Engineer: The target is a rhodanese-like domain-containing protein from Ruoffia.

Target sequence: MHKNIDITSFYQKANSESLIILDVRDTDEYEMGHVPNAINIPLDSLPKHTLALNEDETYYIICKTGKRAEKACHFLSEHGFKAICVEDGTQNWPGQLEHSNDFTVLL

Starting minibinder: PPYEEIEDEVLEALREARETGLLDAREILRIIQAFRRMMRRATPYEELRRFLRRLRRRLRARRRRRR

Modelled complex:
Amino acid sequence: MHKNIDITSFYQKANSESLIILDVRDTDEYEMGHVPNAINIPLDSLPKHTLALNEDETYYIICKTGKRAEKACHFLSEHGFKAICVEDGTQNWPGQLEHSNDFTVLL
Amino acid sequence: PPYEEIEDEVLEALREARETGLLDAREILRIIQAFRRMMRRATPYEELRRFLRRLRRRLRARRRRRR
Repeated sequence: MHKNIDITSFYQKANSESLIILDVRDTDEYEMGHVPNAINIPLDSLPKHTLALNEDETYYIICKTGKRAEKACHFLSEHGFKAICVEDGTQNWPGQLEHSNDFTVLL
Repeated sequence: PPYEEIEDEVLEALREARETGLLDAREILRIIQAFRRMMRRATPYEELRRFLRRLRRRLRARRRRRR
């Protein structure tokens, strides 16, 4: 079982807390505009990366409309992860969207 | 193929970093995203090896600081 959050409540929470946000859209969609601080792992790539996820963390899952996010939340919940599905997705995001830079992780 | 091997090595290093607490969840996800972008761009194999080497160096440095 996974939980849902509406886009308005998610927007308010994201502005008041540091959330871990997974954008499960295709990378091209993500690069053209995404919720601030969201990290992209497309739905089809998600199974490969679950070994690196923390069971103690809560992941907020977003896509364009909510449909892919619901599938991702179902998958993650089945694998023991805490996932919250953001309803309505980026299409209804009330704030500004962020655009990706080529490389932002400093190693 | 050598590209799949390096991807597996990166993911294994991140799994170990998660288990030992050397990286937090956001850091792990950002590293995954960065590596995936390099793979999408057909980044030369040597550059991917440098990425992995830098990741391992960071993890070694963090392990020393925990003590």

Analyst: Nothing here is measured in a lab; every structure and outcome is a computed prediction.

Engineer: What's the predicted binding outcome of changing the binder's arginine 30 to methionine, alanine 34 to leucine and leucine 55 to lysine?

Analyst: A large reduction. Originally, Arg30 rests on the target's Ile39, Ala34 meets its Phe103, and Leu55 grazes its Leu107. The variant has no reliable placement, so no single edit can be blamed.

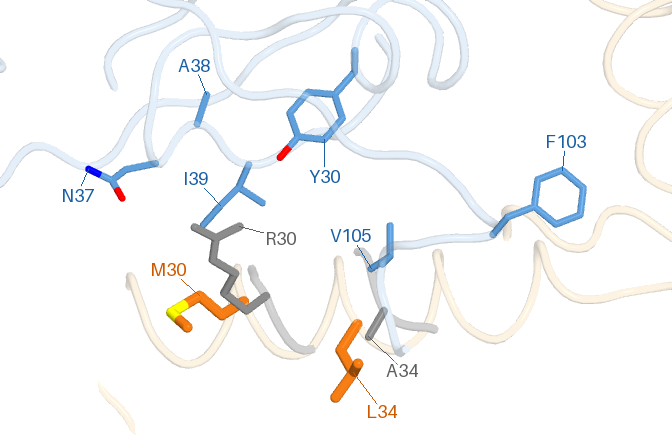
Arginine 30 to methionine and alanine 34 to leucine near target Ile39 and Phe103, with old side chains gray, new ones orange and target residues blue. These views use one predicted model apiece and draw its polar contacts as dashes; the text counts only contacts that most of the models share.

Engineer: What is the expected affinity change for leucine 29 to phenylalanine with arginine 58 to leucine?

Analyst: A large decrease, with the docking left uncertain. Leu29, on the binder's second helix, sits against target Leu22, Ile39 and Tyr59, where a ring may be too bulky. Leucine also cannot replace Arg58's hydrogen bond to the target's Leu106 backbone.

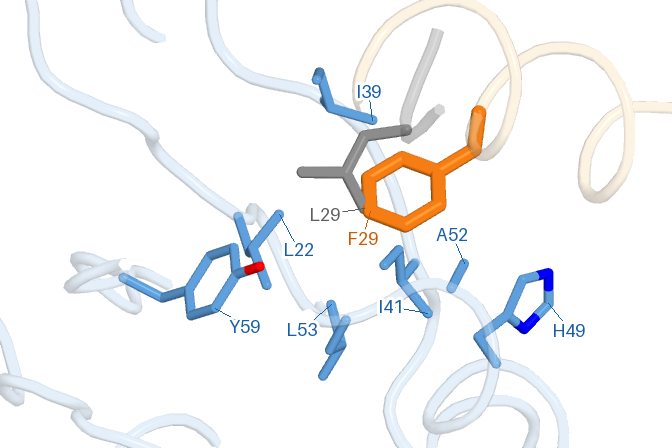
Leucine 29 to phenylalanine among target Leu22, Ile39 and Tyr59.

Engineer: Should leucine 11 to proline, leucine 29 to isoleucine and arginine 40 to methionine be considered a predicted gain of binding?

Analyst: No, it loses heavily, and no dependable complex emerges. Proline may distort the first helix where it meets target Lys48 and His49, while methionine cannot keep Arg40's salt bridges to target Asp28 and Glu31.

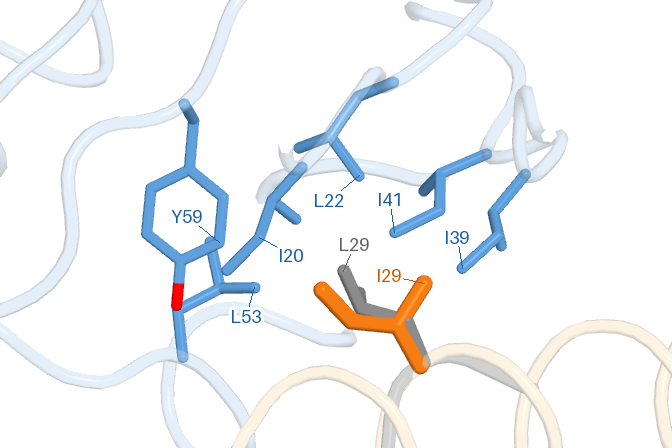
Leucine 29 to isoleucine near target Leu22, Ile39 and Tyr59.

Engineer: What's the modelled outcome of glutamate 7 to leucine with arginine 30 to histidine?

Analyst: A reduction. Leu7 gives up the salt bridge to target Lys48, although binder Glu4 and Asp8 take over. His30 leaves target Ile39 for Phe103, and binder Arg26 loses its hydrogen bond to the target's Leu19 backbone. With the charge pairing replaced, the shift around position 30 seems the likelier cost.

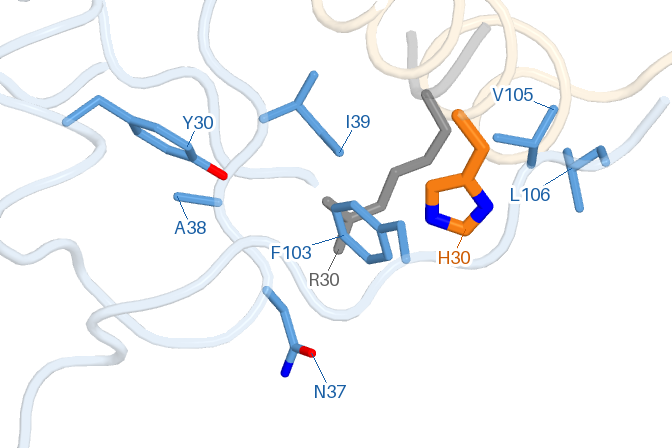
Arginine 30 to histidine near target Ile39 and Phe103.

Engineer: How is affinity expected to change with arginine 26 to glutamine and glutamine 33 to leucine?

Analyst: It falls sharply, and the binder finds no convincing position. Arg26 hydrogen-bonds to target Ser18 and the Leu19 backbone, and Gln33 to target Tyr30 and the Asn40 backbone. Glutamine has less reach than arginine and leucine has no polar group, so either edit could undo an anchor.

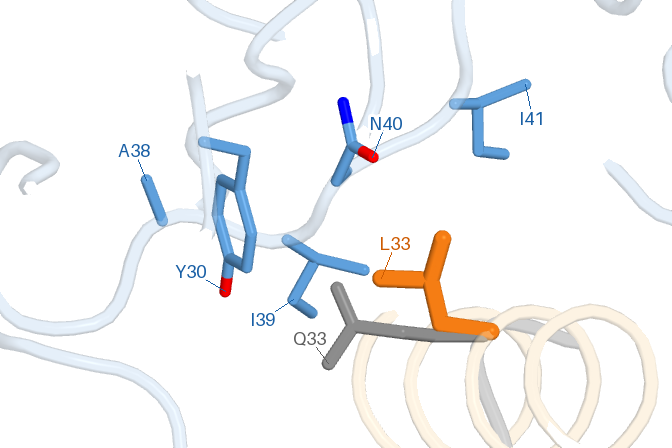
Glutamine 33 to leucine, with the variant laid onto the earlier design's pose, near target Tyr30, Ile39 and Asn40.

Engineer: Is glutamate 7 to leucine, arginine 15 to lysine and arginine 37 to asparagine predicted to gain binding?

Analyst: No, it is neutral, so the parent sequence stays. Binder Glu4 again pairs with target Lys48, and Lys15 leans on target Leu51 as arginine does. Asn37 trades a hydrogen bond to the target's Asn101 backbone for contact with Phe103.

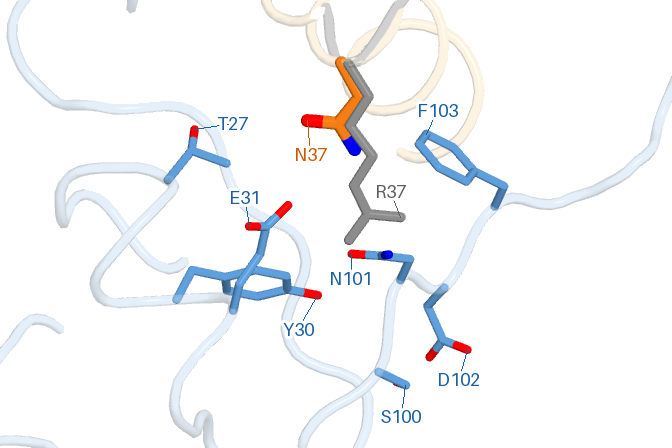
Arginine 37 to asparagine near target Asn101 and Phe103.

Engineer: What's the predicted outcome of arginine 15 to tyrosine with alanine 25 to methionine?

Analyst: No meaningful shift. Tyr15 still covers target Leu51. Ala25 touches only target Glu57, while methionine also reaches Leu53, Asn54 and Tyr59. However, binder Ile28 loses target Ala52 and binder Leu29 loses Tyr59, perhaps cancelling the benefit.

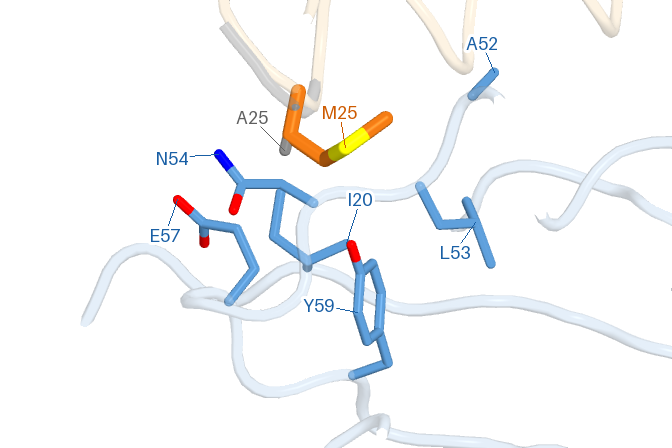
Alanine 25 to methionine near target Leu53, Asn54, Glu57 and Tyr59.

Engineer: What is the expected affinity change for leucine 11 to valine with arginine 36 to glycine?

Analyst: An increase, and this becomes the parent sequence. Val11 only brushes target Lys48 and His49, and Gly36 abandons arginine's contacts with target Pro42, Ser45 and His49. Binder Arg40 loses its salt bridge to target Asp28 but hydrogen-bonds to Thr27, and binder Arg58 gains target Leu107. Smaller side chains may let the helices settle, though the contacts don't clearly explain the gain.

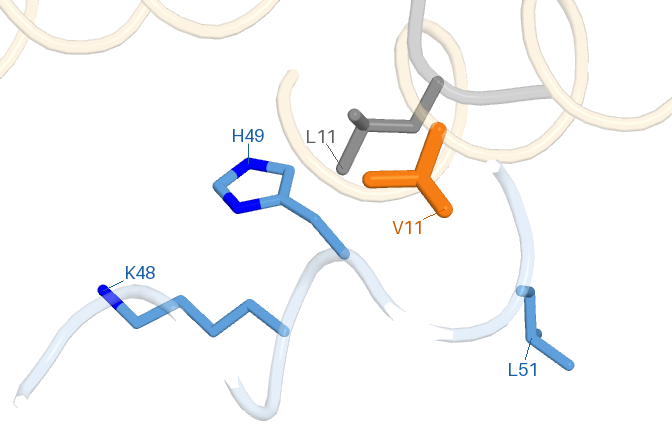
Leucine 11 to valine near target Lys48, His49 and Leu51.

Engineer: Should arginine 37 to threonine, arginine 40 to histidine and tyrosine 45 to leucine count as a predicted gain?

Analyst: Yes, and all three carry forward. Thr37 swaps a salt bridge with target Glu31 for packing against Phe103. His40 stays against target Thr27 and hydrogen-bonds to Asp28, while position 45 has no lasting target contact either way. Binder Gln33 switches its hydrogen bond from target Asn40 to Tyr30. Shorter polar residues may suit this patch, but the credit cannot be divided.

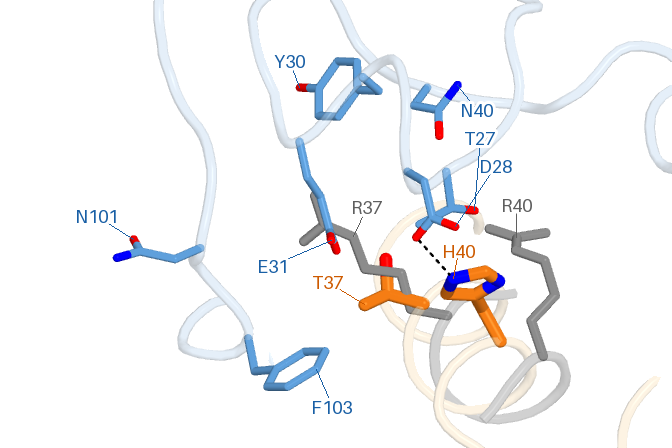
Arginine 37 to threonine and arginine 40 to histidine near target Thr27, Asp28, Glu31 and Phe103.

Engineer: What's the modelled outcome of leucine 14 to isoleucine, arginine 15 to serine and leucine 29 to tyrosine?

Analyst: A large reduction, with no trustworthy binding arrangement. In the parent sequence, Leu14 skims target Ala52 and Arg15 lies on target Leu51. Both could suffer, but another ring at 29 suggests crowding against target Leu22, Ile39 and Tyr59.

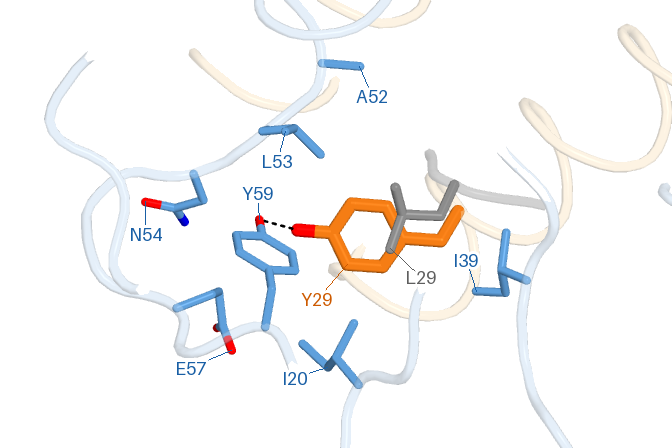
Leucine 29 to tyrosine near target Ile39, Leu53 and Tyr59.

Engineer: What affinity change is expected from arginine 18 to phenylalanine with threonine 37 to valine?

Analyst: A large decrease. Arg18, on the first helix, hydrogen-bonds to the backbone of target Leu51 and Leu53. Phenylalanine cannot donate those bonds and only touches Asn54. Val37 also slips off target Phe103, so both edits may contribute.

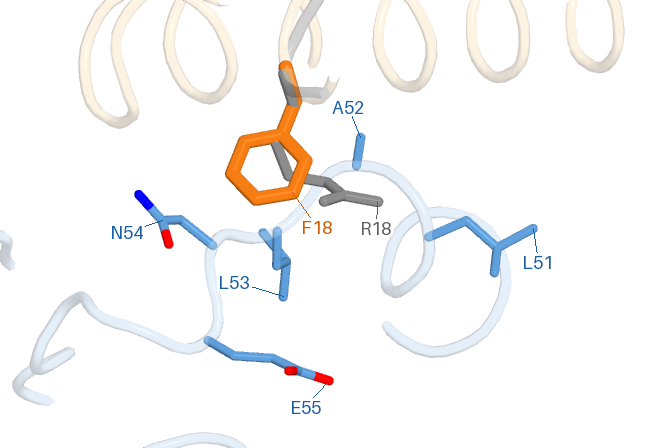
Arginine 18 to phenylalanine near target Leu51, Leu53 and Asn54.

Engineer: Is arginine 15 to phenylalanine with arginine 41 to methionine a predicted gain of binding?

Analyst: No, it loses binding. Phe15 keeps the contact with target Leu51. Met41 reaches target Phe103 but forfeits the salt bridge to Glu31, the more plausible cost. Binder Arg58 also loses target Leu107.

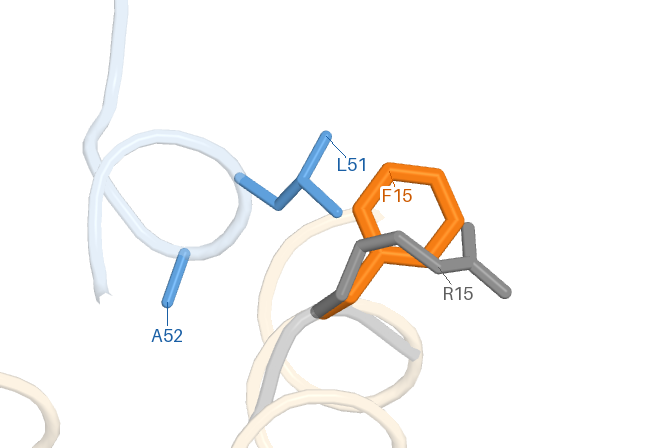
Arginine 15 to phenylalanine beside target Leu51 and Ala52.

Engineer: What's the predicted outcome of methionine 38 to phenylalanine with arginine 41 to isoleucine?

Analyst: A reduction. Neither new side chain holds onto the target, and the salt bridge to its Glu31 again disappears, as does binder Arg58's contact with target Leu107. That strengthens the case for a positive charge at 41, though Phe38 could act indirectly.

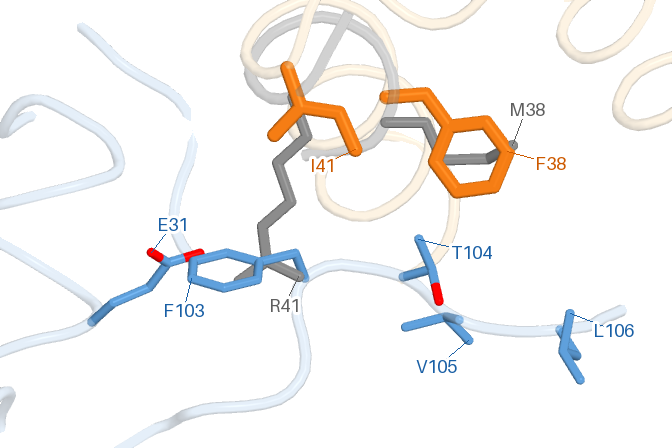
Arginine 41 to isoleucine and methionine 38 to phenylalanine near target Glu31 and Phe103.

Engineer: What is the expected affinity change for glutamate 7 to serine, arginine 15 to tyrosine and leucine 55 to isoleucine?

Analyst: None to speak of, so the parent sequence stays. Ser7 drops the salt bridge to target Lys48, Ile55 leaves target Leu107, and Tyr15 keeps target Leu51. New contacts from binder Arg18 to target Ala52 and binder Arg30 to target Leu106 may compensate.

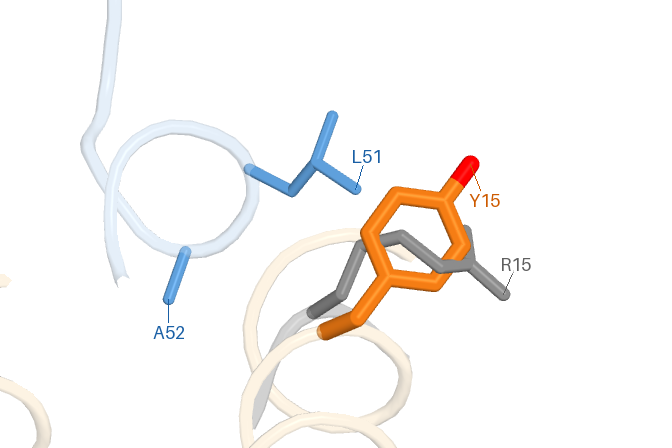
Arginine 15 to tyrosine beside target Leu51 and Ala52.

Engineer: Should arginine 15 to histidine with leucine 29 to isoleucine be considered a predicted gain?

Analyst: No, binding weakens, although His15 adds a hydrogen bond to the target's Leu51 backbone. Ile29 exchanges target Tyr59 for Ile41, and binder Arg26 loses target Ile20 and the Ser18 backbone. Isoleucine's branch near the backbone may sit awkwardly here.

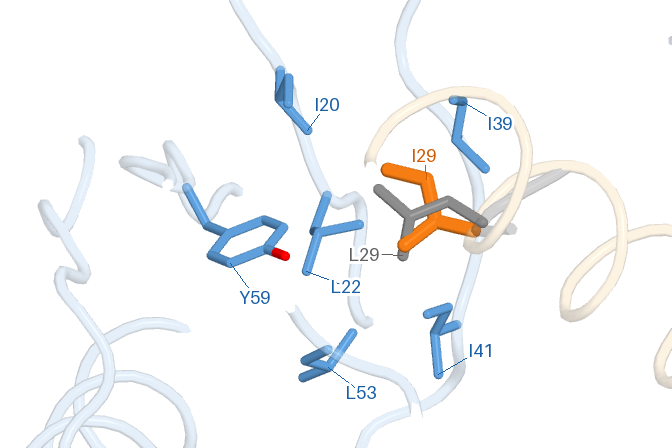
Leucine 29 to isoleucine among target Leu22, Ile39, Ile41 and Tyr59.

Engineer: What's the modelled outcome of leucine 23 to methionine with leucine 29 to alanine?

Analyst: An improvement, making this the parent sequence. Position 23, in a binder loop, stays clear of the target. Ala29 keeps target Ile39 but releases Leu22 and Tyr59. Given the ring and isoleucine variants, relief of crowding is plausible, but Met23 could also help.

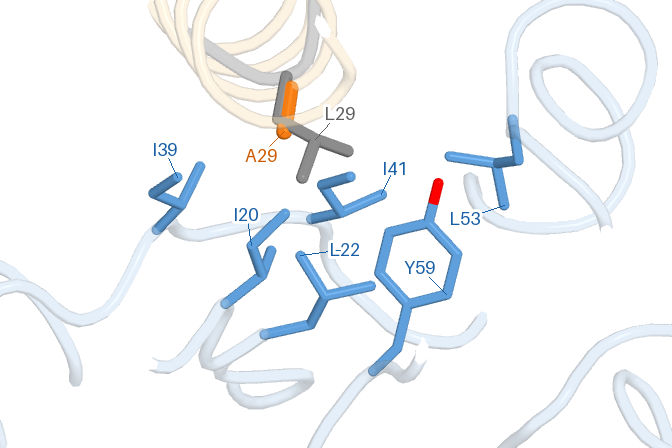
Leucine 29 to alanine near target Leu22, Ile39 and Tyr59.

Engineer: How is affinity expected to change with arginine 15 to lysine and isoleucine 32 to phenylalanine?

Analyst: It decreases. Lys15 preserves the contact with target Leu51 and appears in an earlier neutral variant, so suspicion falls on position 32. Isoleucine touches both Ile41 and His49 on the target, whereas the larger ring keeps only His49.

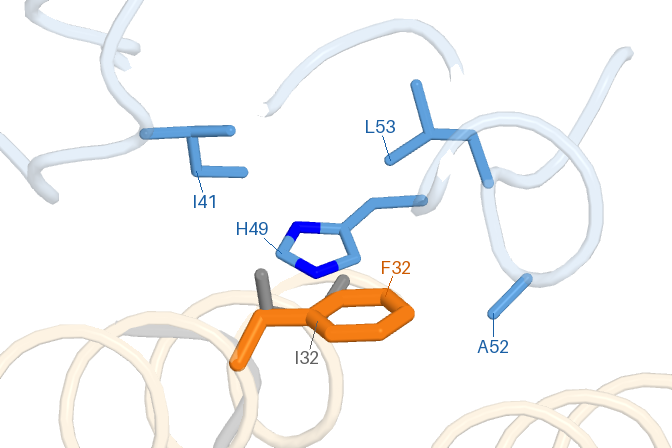
Isoleucine 32 to phenylalanine near target Ile41 and His49.

Engineer: Is isoleucine 6 to alanine, arginine 15 to valine and arginine 57 to alanine predicted to gain binding?

Analyst: No, it is neutral. Binder positions 6 and 57 don't engage the target before or after. Val15 touches target Ala52 as well as Leu51, and binder Gln33 and Ala34 pick up target Phe103, without evident benefit.

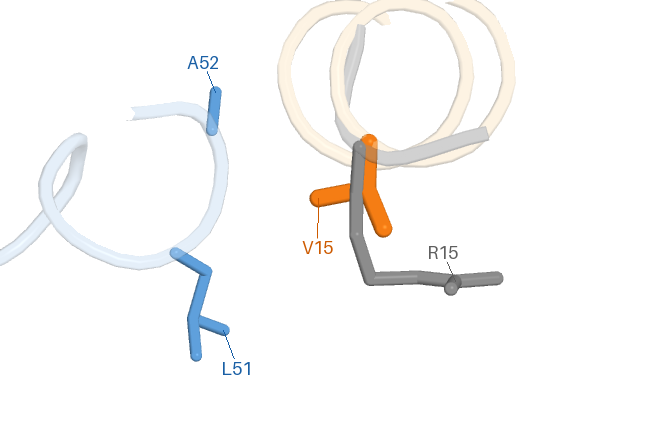
Arginine 15 to valine beside target Leu51 and Ala52.

Engineer: Which design comes out best overall?

Analyst: The parent sequence as it stands, with Val11, Met23, Ala29, Gly36, Thr37, His40 and Leu45. It is predicted to bind far better than the start, with a confidently modelled interface.

Final sequence: PPYEEIEDEVVEALREARETGLMDAREIARIIQAFGTMMHRATPLEELRRFLRRLRRRLRARRRRRR

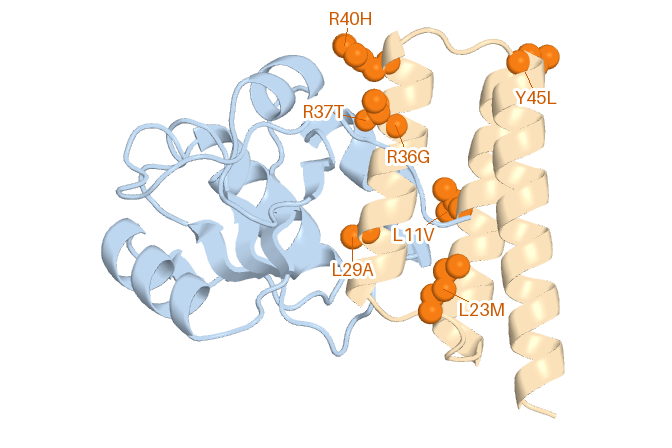
The final complex, with the target pale blue, the binder pale orange and side chains that differ from the start as orange spheres.

Engineer: What does this target want from a binder?

Analyst: The predictions favor a second helix with compact side chains at its center: alanine at 29 against target Ile39, and isoleucine at 32 against target Ile41 and His49. Polar anchors surround them. Binder Arg18 bonds to the target's Leu51 and Leu53 backbone, Arg26 to its Ser18 and Leu19, and Gln33 to its Tyr30. Further along, binder Thr37 meets target Phe103, while His40 and Arg41 serve the acidic Asp28 and Glu31. The third helix holds the target's tail around Leu107 through Phe51, Arg54, Leu55 and Arg58.

Binder positions 7 and 15 appear tolerant, and smaller residues at 11 and 36 are favored as a pair. The predictions argue against rings at 29 or 32, isoleucine at 29, proline in the first helix, and hydrophobic replacements at 18, 33, 41 or 58. Every variant combines edits, so these preferences remain inferences.